# Tuning a minibinder against an ArsR-type helix-turn-helix protein

The target was an HTH arsR-type domain-containing protein from Actinomycetes.

Target sequence: MTRDTGAHRAAAADADQPDIDEIRLDAVLQATADPIRRHMLAVLAERGEVTAAEMNLPVTRATGSYHCRILRQAGWTYTRVRGRERYLSLRREDLDELYPGLVDAVLAAERTEQTRPR

Starting binder: PSKEVLAIFKKFMKEMDAIVKKDMAKSSNKGEKDFLKFSLDKTKDKVEDFLEENPDATAKEAKKFAKGLKKEYKKDKKSFKKDAKAQKANQ

Structure prediction before any mutation:
Amino acid sequence: MTRDTGAHRAAAADADQPDIDEIRLDAVLQATADPIRRHMLAVLAERGEVTAAEMNLPVTRATGSYHCRILRQAGWTYTRVRGRERYLSLRREDLDELYPGLVDAVLAAERTEQTRPR
Amino acid sequence: PSKEVLAIFKKFMKEMDAIVKKDMAKSSNKGEKDFLKFSLDKTKDKVEDFLEENPDATAKEAKKFAKGLKKEYKKDKKSFKKDAKAQKANQ
Repeated sequence: MTRDTGAHRAAAADADQPDIDEIRLDAVLQATADPIRRHMLAVLAERGEVTAAEMNLPVTRATGSYHCRILRQAGWTYTRVRGRERYLSLRREDLDELYPGLVDAVLAAERTEQTRPR
Repeated sequence: PSKEVLAIFKKFMKEMDAIVKKDMAKSSNKGEKDFLKFSLDKTKDKVEDFLEENPDATAKEAKKFAKGLKKEYKKDKKSFKKDAKAQKANQ
């Protein structure tokens, strides 16, 4: 049980992260229906744990925070708070357990999208 | 926090709820509506953080903080629309 000293924001972030049995397919699939979010997943798959700033997203901070929340609430990412920094990582093991092959299929599809003519 | 400060934020959050609902009703874009709802939740969180971190805040300080949050919401709304426009133009 965490104490309420300086961890208020971290506890709030953890509160909207689903346990593995709370993850739903609709939310998982819906979270991928945005090119920024698919890019975020690709960065996380390649680099592991990073901050939103380190992803160098082509959007403002407010928009980036919104996308992070969607991925977190869907069960795609963990957010770990250390001091004032928020680190995102991919919940690959959980998603591989629930939906074998789904993570890799999404990442492969995003690679195809990046190479297709406009 | 004082009863006066709590009343200030209660009134402020009622105002923000009305503003956000009006903005959502004007939007035809589900993504924008979702962002606006997210922005209202973020505003609520910031009020809660302020009250916890500043138990002795004055009414003047509370009003100033609330005004800043309203300004931030308006800025974030404009930024989201700009980001969405730029993303669409690049597709």

All structures and binding changes described here were predicted by computer, and none was measured.

## Round 1

The binder took F35M, D49N, D83L and Q91L. F35 had rested on target A62 and Y66, and D83 had hydrogen-bonded to target T60 and T63, while D49 and Q91 only grazed the target. The set was predicted to be very harmful, and no reliable complex emerged. Leucine cannot make aspartate's side-chain hydrogen bonds, one plausible cause among four changes.

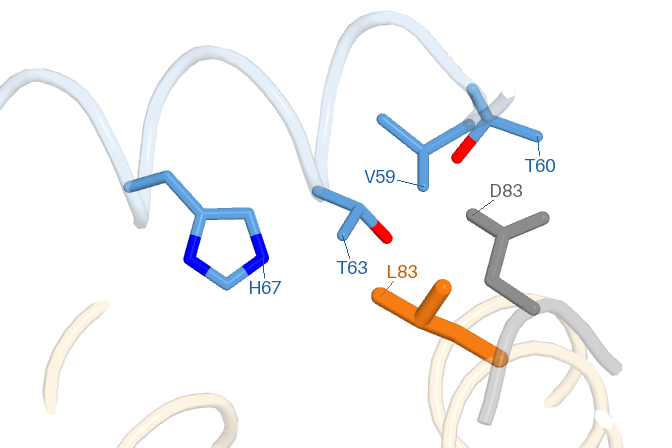
D83L, overlaid on the earlier pose near target V59, T60 and T63, with the old side chain gray, the new one orange and target residues blue. Here and below, any dashes link polar atoms that lie close in one sampled model; some don't hold up in repeat predictions, and the text doesn't count them.

## Round 2

Next came D34E, F38E and D49E. Binder D34 had leaned on target Y66, F38 on target S65, Y66 and R69, and D49 faintly on target R9. Predicted to be severely harmful, these swaps left the binder's placement uncertain. Trading a buried-looking aromatic contact for a charge was the likeliest problem.

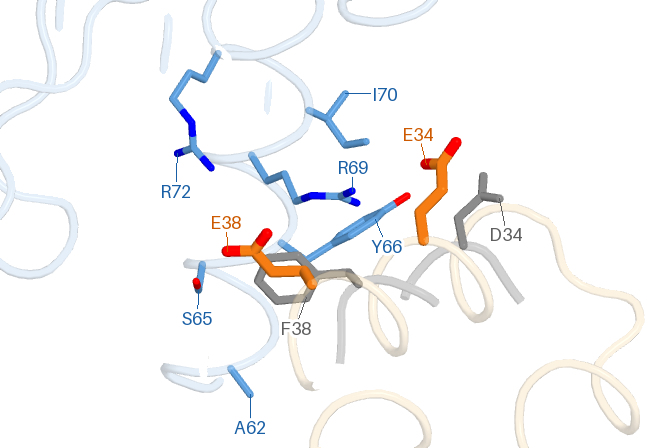
F38E and D34E with target S65, Y66 and R69.

## Round 3

D49Y and Q87Y replaced binder residues that had brushed target R9 and packed against target P35, respectively. The model judged the pair very harmful and found no convincing pose. Either bulky ring may have crowded its site.

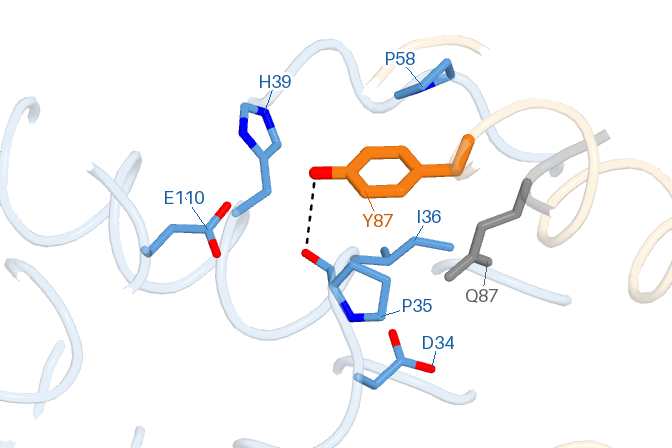
Q87Y beside target D34, P35 and I36.

## Round 4

This round combined F38H, E52G, F80Y and Q91S. Binder F38 had covered target S65, Y66 and R69, and F80 target T63 and Y66; the other two made marginal contact. The predicted effect was strongly harmful, with no dependable docking. Both phenylalanines became more polar, which may not suit the surface around target Y66, and glycine can weaken a helix.

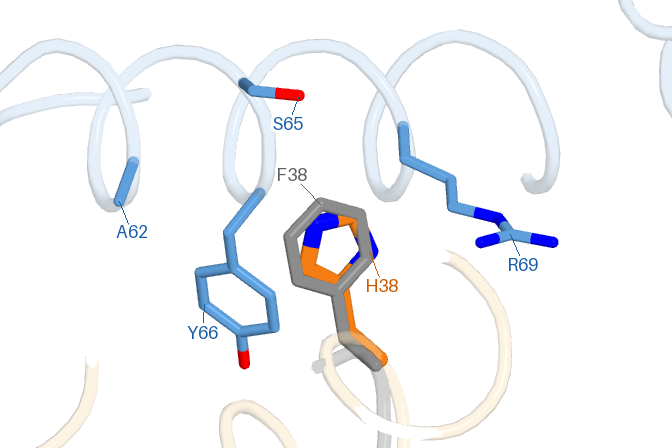
F38H with target A62, S65, Y66 and R69.

## Round 5

F38E was paired with D41E. Both original binder residues had touched target R69, F38 by packing and D41 through a salt bridge. This was predicted to be very harmful, and the complex became uncertain. Although glutamate can pair with arginine, it apparently could not substitute for the ring, though the longer acid at 41 may share the blame.

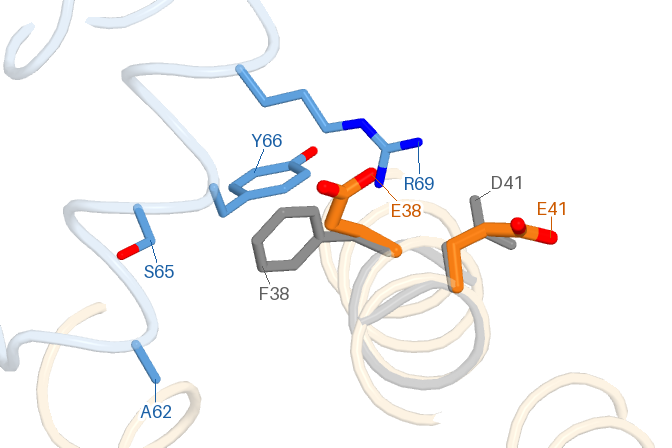
F38E and D41E, overlaid on the earlier pose near target S65, Y66 and R69.

## Round 6

D34S and S79A shrank binder residues lying against target Y66 and T60, respectively. They were predicted to be harmless but no real gain, so the starting design remained the incumbent. Both contacts survived, and S34 added a hydrogen bond to the tyrosine. These positions seemed to tolerate small side chains.

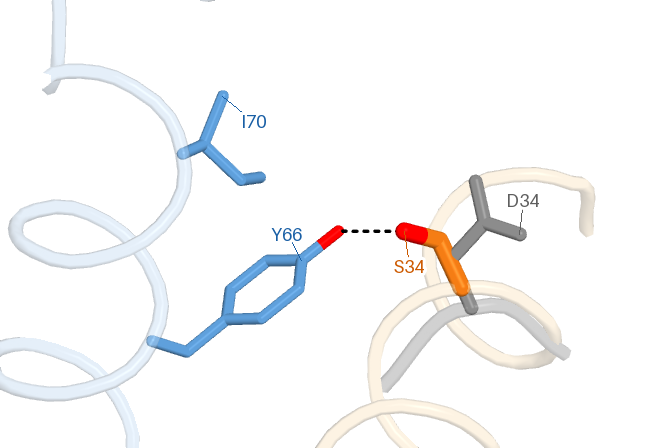
D34S beside target Y66 and I70.

## Round 7

The swaps were A59P and D83E. Binder A59 had no lasting target contact, whereas D83 had packed on target V59, T60 and T63 and hydrogen-bonded to both threonines. The pair was predicted to be helpful and became the incumbent.

Binder E83 kept those hydrogen bonds, including one to the target T60 backbone, but stopped packing on T63, and binder S79 eased away from T60. The longer acid may have reached its partners more comfortably. Alternatively, proline, still off the interface, may have steadied the start of the binder's third helix.

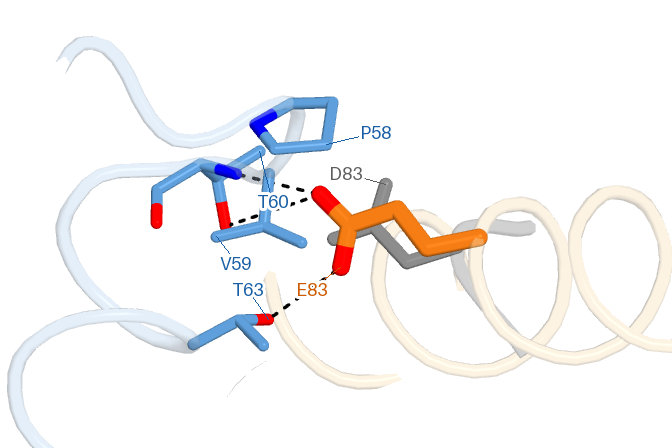
D83E with target V59, T60 and T63.

## Round 8

F38M arrived with E48S and E53I. Binder F38 had lain across target S65, Y66 and R69, E48 had no steady partner, and E53 skimmed target T5. The prediction was strongly harmful, without a trustworthy pose. Methionine is hydrophobic but flexible, so position 38 may need a flat ring as well as a nonpolar surface.

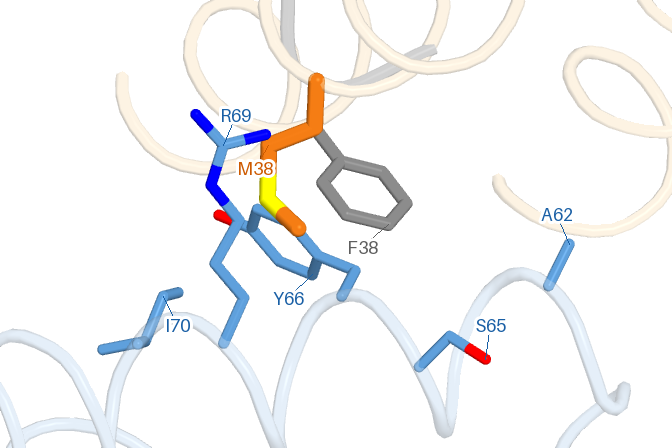
F38M, overlaid on the earlier pose near target S65, Y66 and R69.

## Round 9

D34Y, K42R and E52Y enlarged three binder residues. D34 had packed on target Y66, while K42 and E52 just reached target A62 and H8. Together they were predicted to be harmful.

Binder Y34 still met target Y66, R42 packed on target A62 and hydrogen-bonded to target S65, and Y52 lay along target R3, D4 and T5. However, binder E83 lost its bond to the target T60 side chain. The added contacts may have come at the expense of a more valuable one.

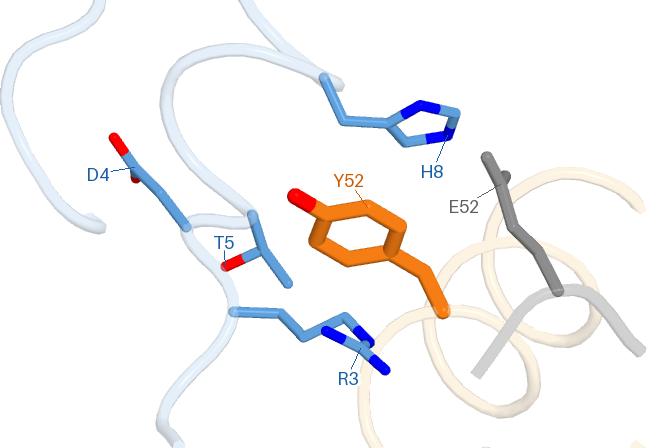
E52Y with target R3, D4, T5 and H8.

## Round 10

The binder received D45L, E53Q and E83R. In the incumbent, D45 formed a salt bridge with target R9, E53 grazed target T5, and E83 bonded to target T60 and T63. The trio was predicted to be very harmful, and no credible pose remained. Leucine cannot form that bridge, and arginine cannot accept hydrogen bonds as glutamate does; either loss could have mattered.

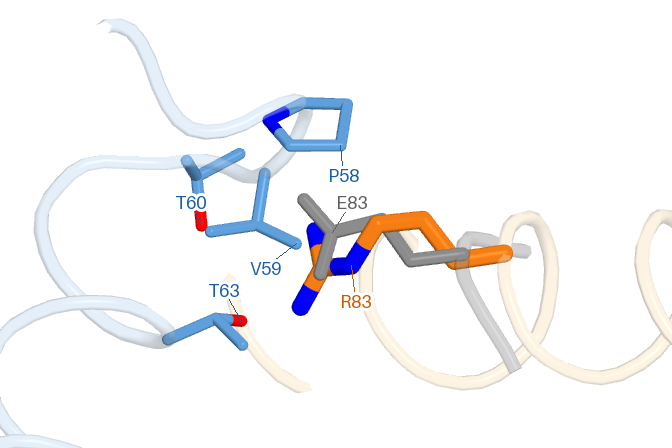
E83R, overlaid on the earlier pose near target V59, T60 and T63.

## Round 11

E48D, E83D and Q91T were tried together. Binder E48 had no regular partner, E83 held the two target threonines, and Q91 brushed target R118. The model rated them harmful. D83 kept the hydrogen bonds and binder S79 again packed on target T60, while T91 lost its faint contact. These contacts did not clearly explain the decline.

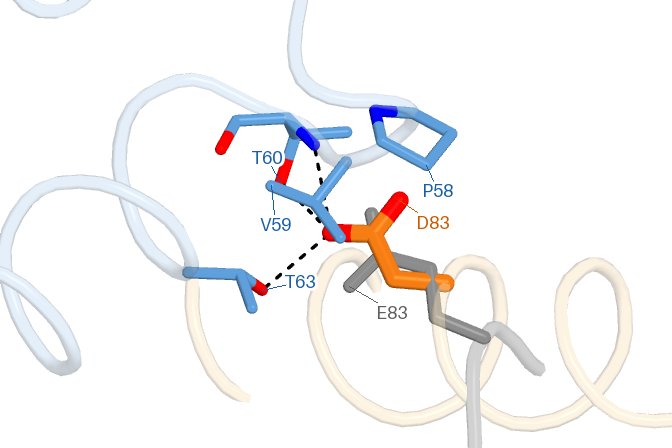
E83D with target V59, T60 and T63.

## Round 12

E83L and Q87E altered the binder residues that had bonded to target T60 and T63 and rested on target P35. A very harmful result was predicted, with the docking unresolved. As in round 1, leucine at 83 removed hydrogen-bond acceptors, though a new charge beside proline might also have hurt.

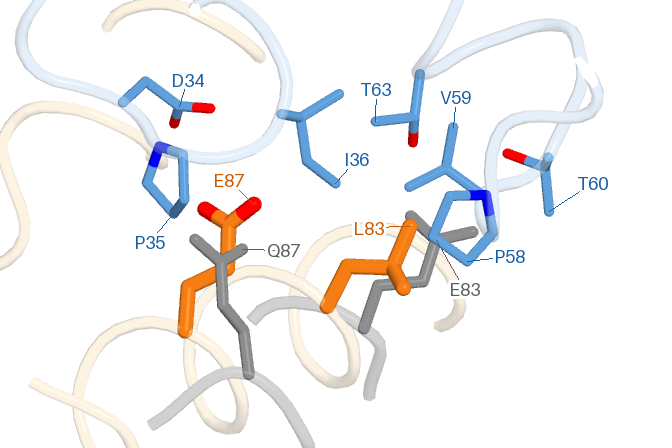
E83L and Q87E, overlaid on the earlier pose near target P35, T60 and T63.

## Round 13

This round made D17A, M24Q and S79A. Binder D17 and M24 lay in the first helix without steady target contact, and S79 only skimmed target T60. Predicted to be helpful, all three were carried into a new incumbent. Their contacts were essentially unchanged and offered no explanation. Alanine favors helices, so the benefit may have lain in the binder's own fold.

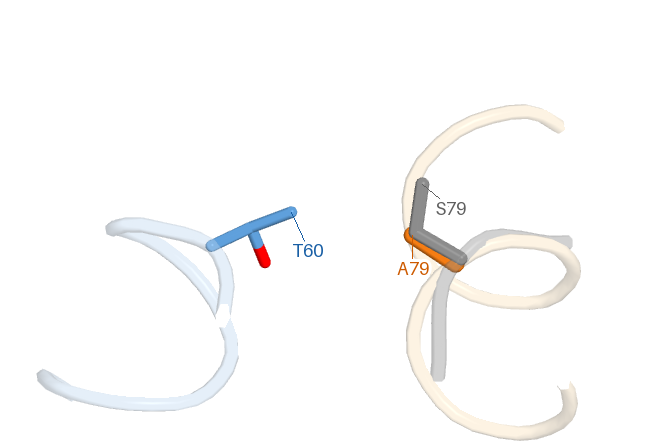
S79A beside target T60.

## Round 14

K37A accompanied E83D. Binder K37 had no steady partner; E83 now packed on target V59 and T63 and hydrogen-bonded to T63 and the T60 backbone. The pair was predicted to be harmful, even though D83 added a bond to the target T60 side chain and binder A79 settled against T60. With rounds 7 and 11, this suggested a preference for glutamate, although that swap was never tested alone.

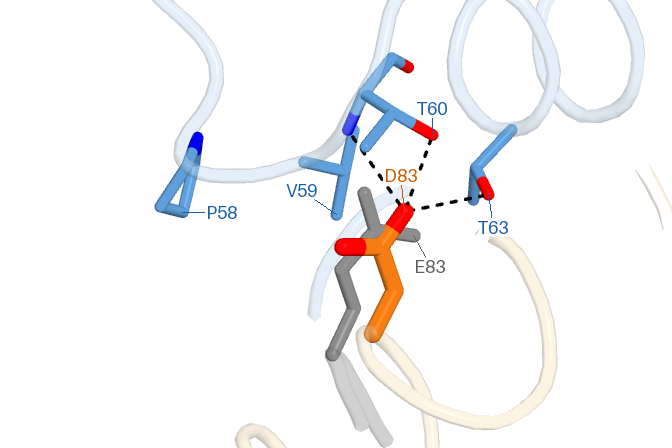
E83D near target P58, V59, T60 and T63.

## Round 15

A79R and F80Y changed neighboring binder residues, one grazing target T60 and the other packed on target T63 and Y66. Their predicted effect was severely harmful, leaving no reliable arrangement. Arginine may have been too large, or tyrosine's hydroxyl may have fitted poorly, which would also agree with round 4.

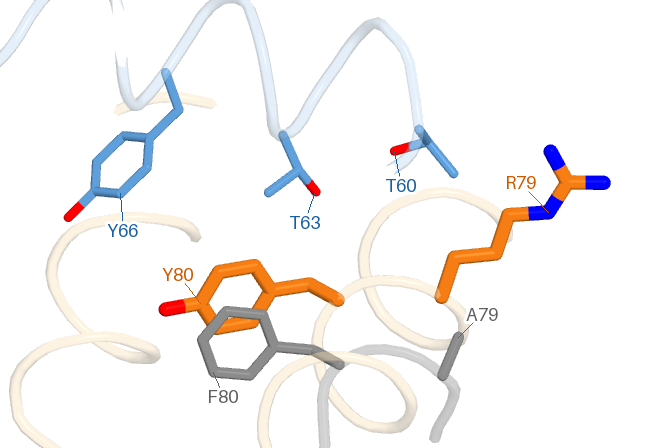
F80Y and A79R with target T60, T63 and Y66.

## Round 16

Next were A79T and Q87L. Binder A79 had lightly touched target T60, and Q87 had packed on target I36. The swaps were predicted to be very harmful, and the model could not place the binder with confidence. Threonine is branched and less suited to helices, while leucine lacks glutamine's polar tip; either could have contributed.

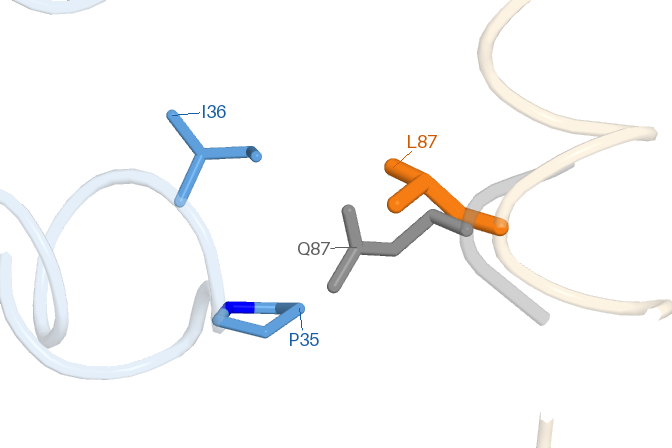
Q87L beside target P35 and I36.

## Round 17

The binder took G31V, E32M, S39L and K85A. Only G31 had a steady target contact, a backbone hydrogen bond to target Y66. The set was predicted to be helpful, and it became the incumbent.

Binder V31 merely brushed target Y66, which gained a hydrogen bond from binder D34 instead. L39 grazed target A62, while M32 and A85 stayed clear. The new bond or a firmer second helix might explain the gain, but no single swap could be credited.

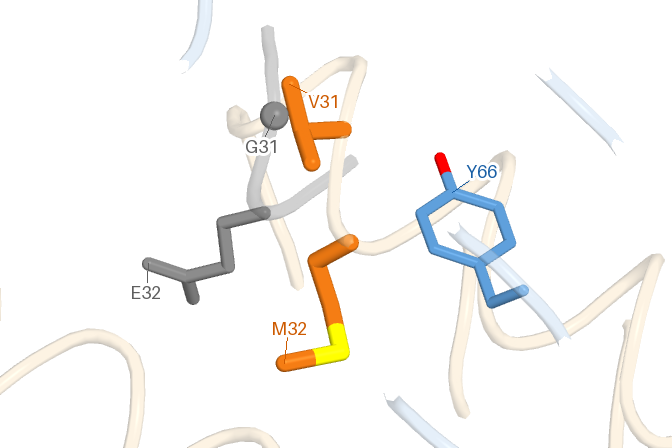
G31V and E32M with target Y66.

## Round 18

D41G, K44Q and D76E were combined. Binder D41 had formed the salt bridge with target R69, K44 had no lasting partner, and D76 had packed on target A62. The prediction was very harmful.

G41 lost the bridge, and binder E83 stopped packing on target T63. E76 kept target A62 and added a hydrogen bond to target T60. That gain probably could not offset losing the charge pair and placing glycine within a helix.

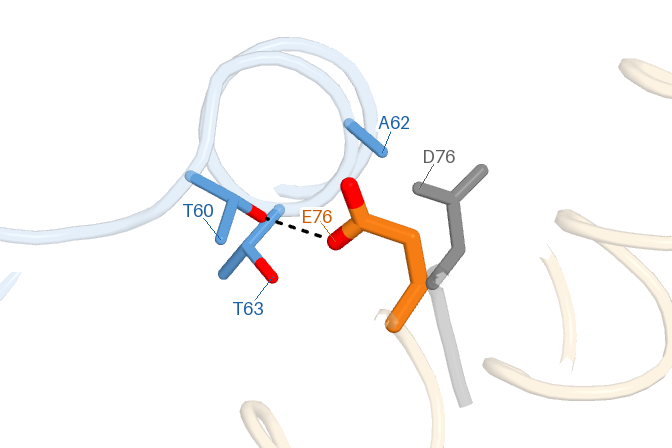
D76E with target T60, A62 and T63.

## What this target wants

The best design came from round 17 and was predicted to bind far better than the start, with a confidently modelled interface. It carried D17A, M24Q, G31V, E32M, S39L, A59P, S79A, D83E and K85A.

Final binder: PSKEVLAIFKKFMKEMAAIVKKDQAKSSNKVMKDFLKFLLDKTKDKVEDFLEENPDATPKEAKKFAKGLKKEYKKDKKAFKKEAAAQKANQ

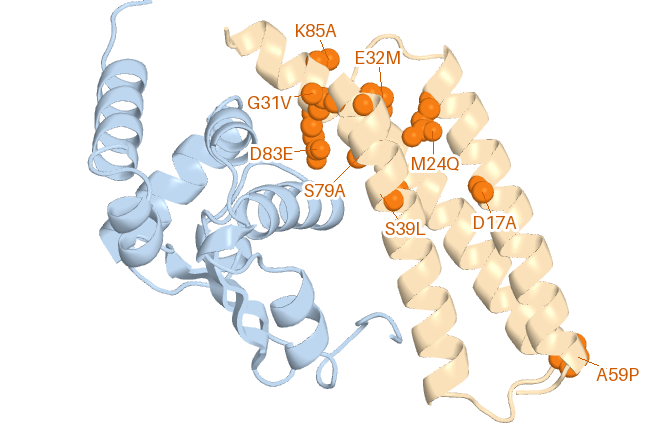
The final complex, with the target pale blue, the binder pale orange and side chains that differ from the start as orange spheres.

The predictions favored binder phenylalanines at 35, 38 and 80, clustered around target Y66. Every variant replacing one fared much worse, with the most evidence at 38, although other swaps always came along.

They also favored acids at two binder positions: aspartate at 41 to pair with target R69, and an acid at 83, apparently best as glutamate, to accept hydrogen bonds from target T60 and T63. Around this core, binder D34 bonded to target Y66, D76 rested on target A62, and Q87 on target P35. Binder D49 and the N90 backbone added peripheral bonds to target T5 and R118.

The modelled results argued for keeping binder position 79 small and 87 as glutamine, and against leucine or arginine at 83 and glycine at 41. Extra contacts did not guarantee a predicted gain, and every helpful round included swaps away from the interface, so the helices supporting these side chains may matter too.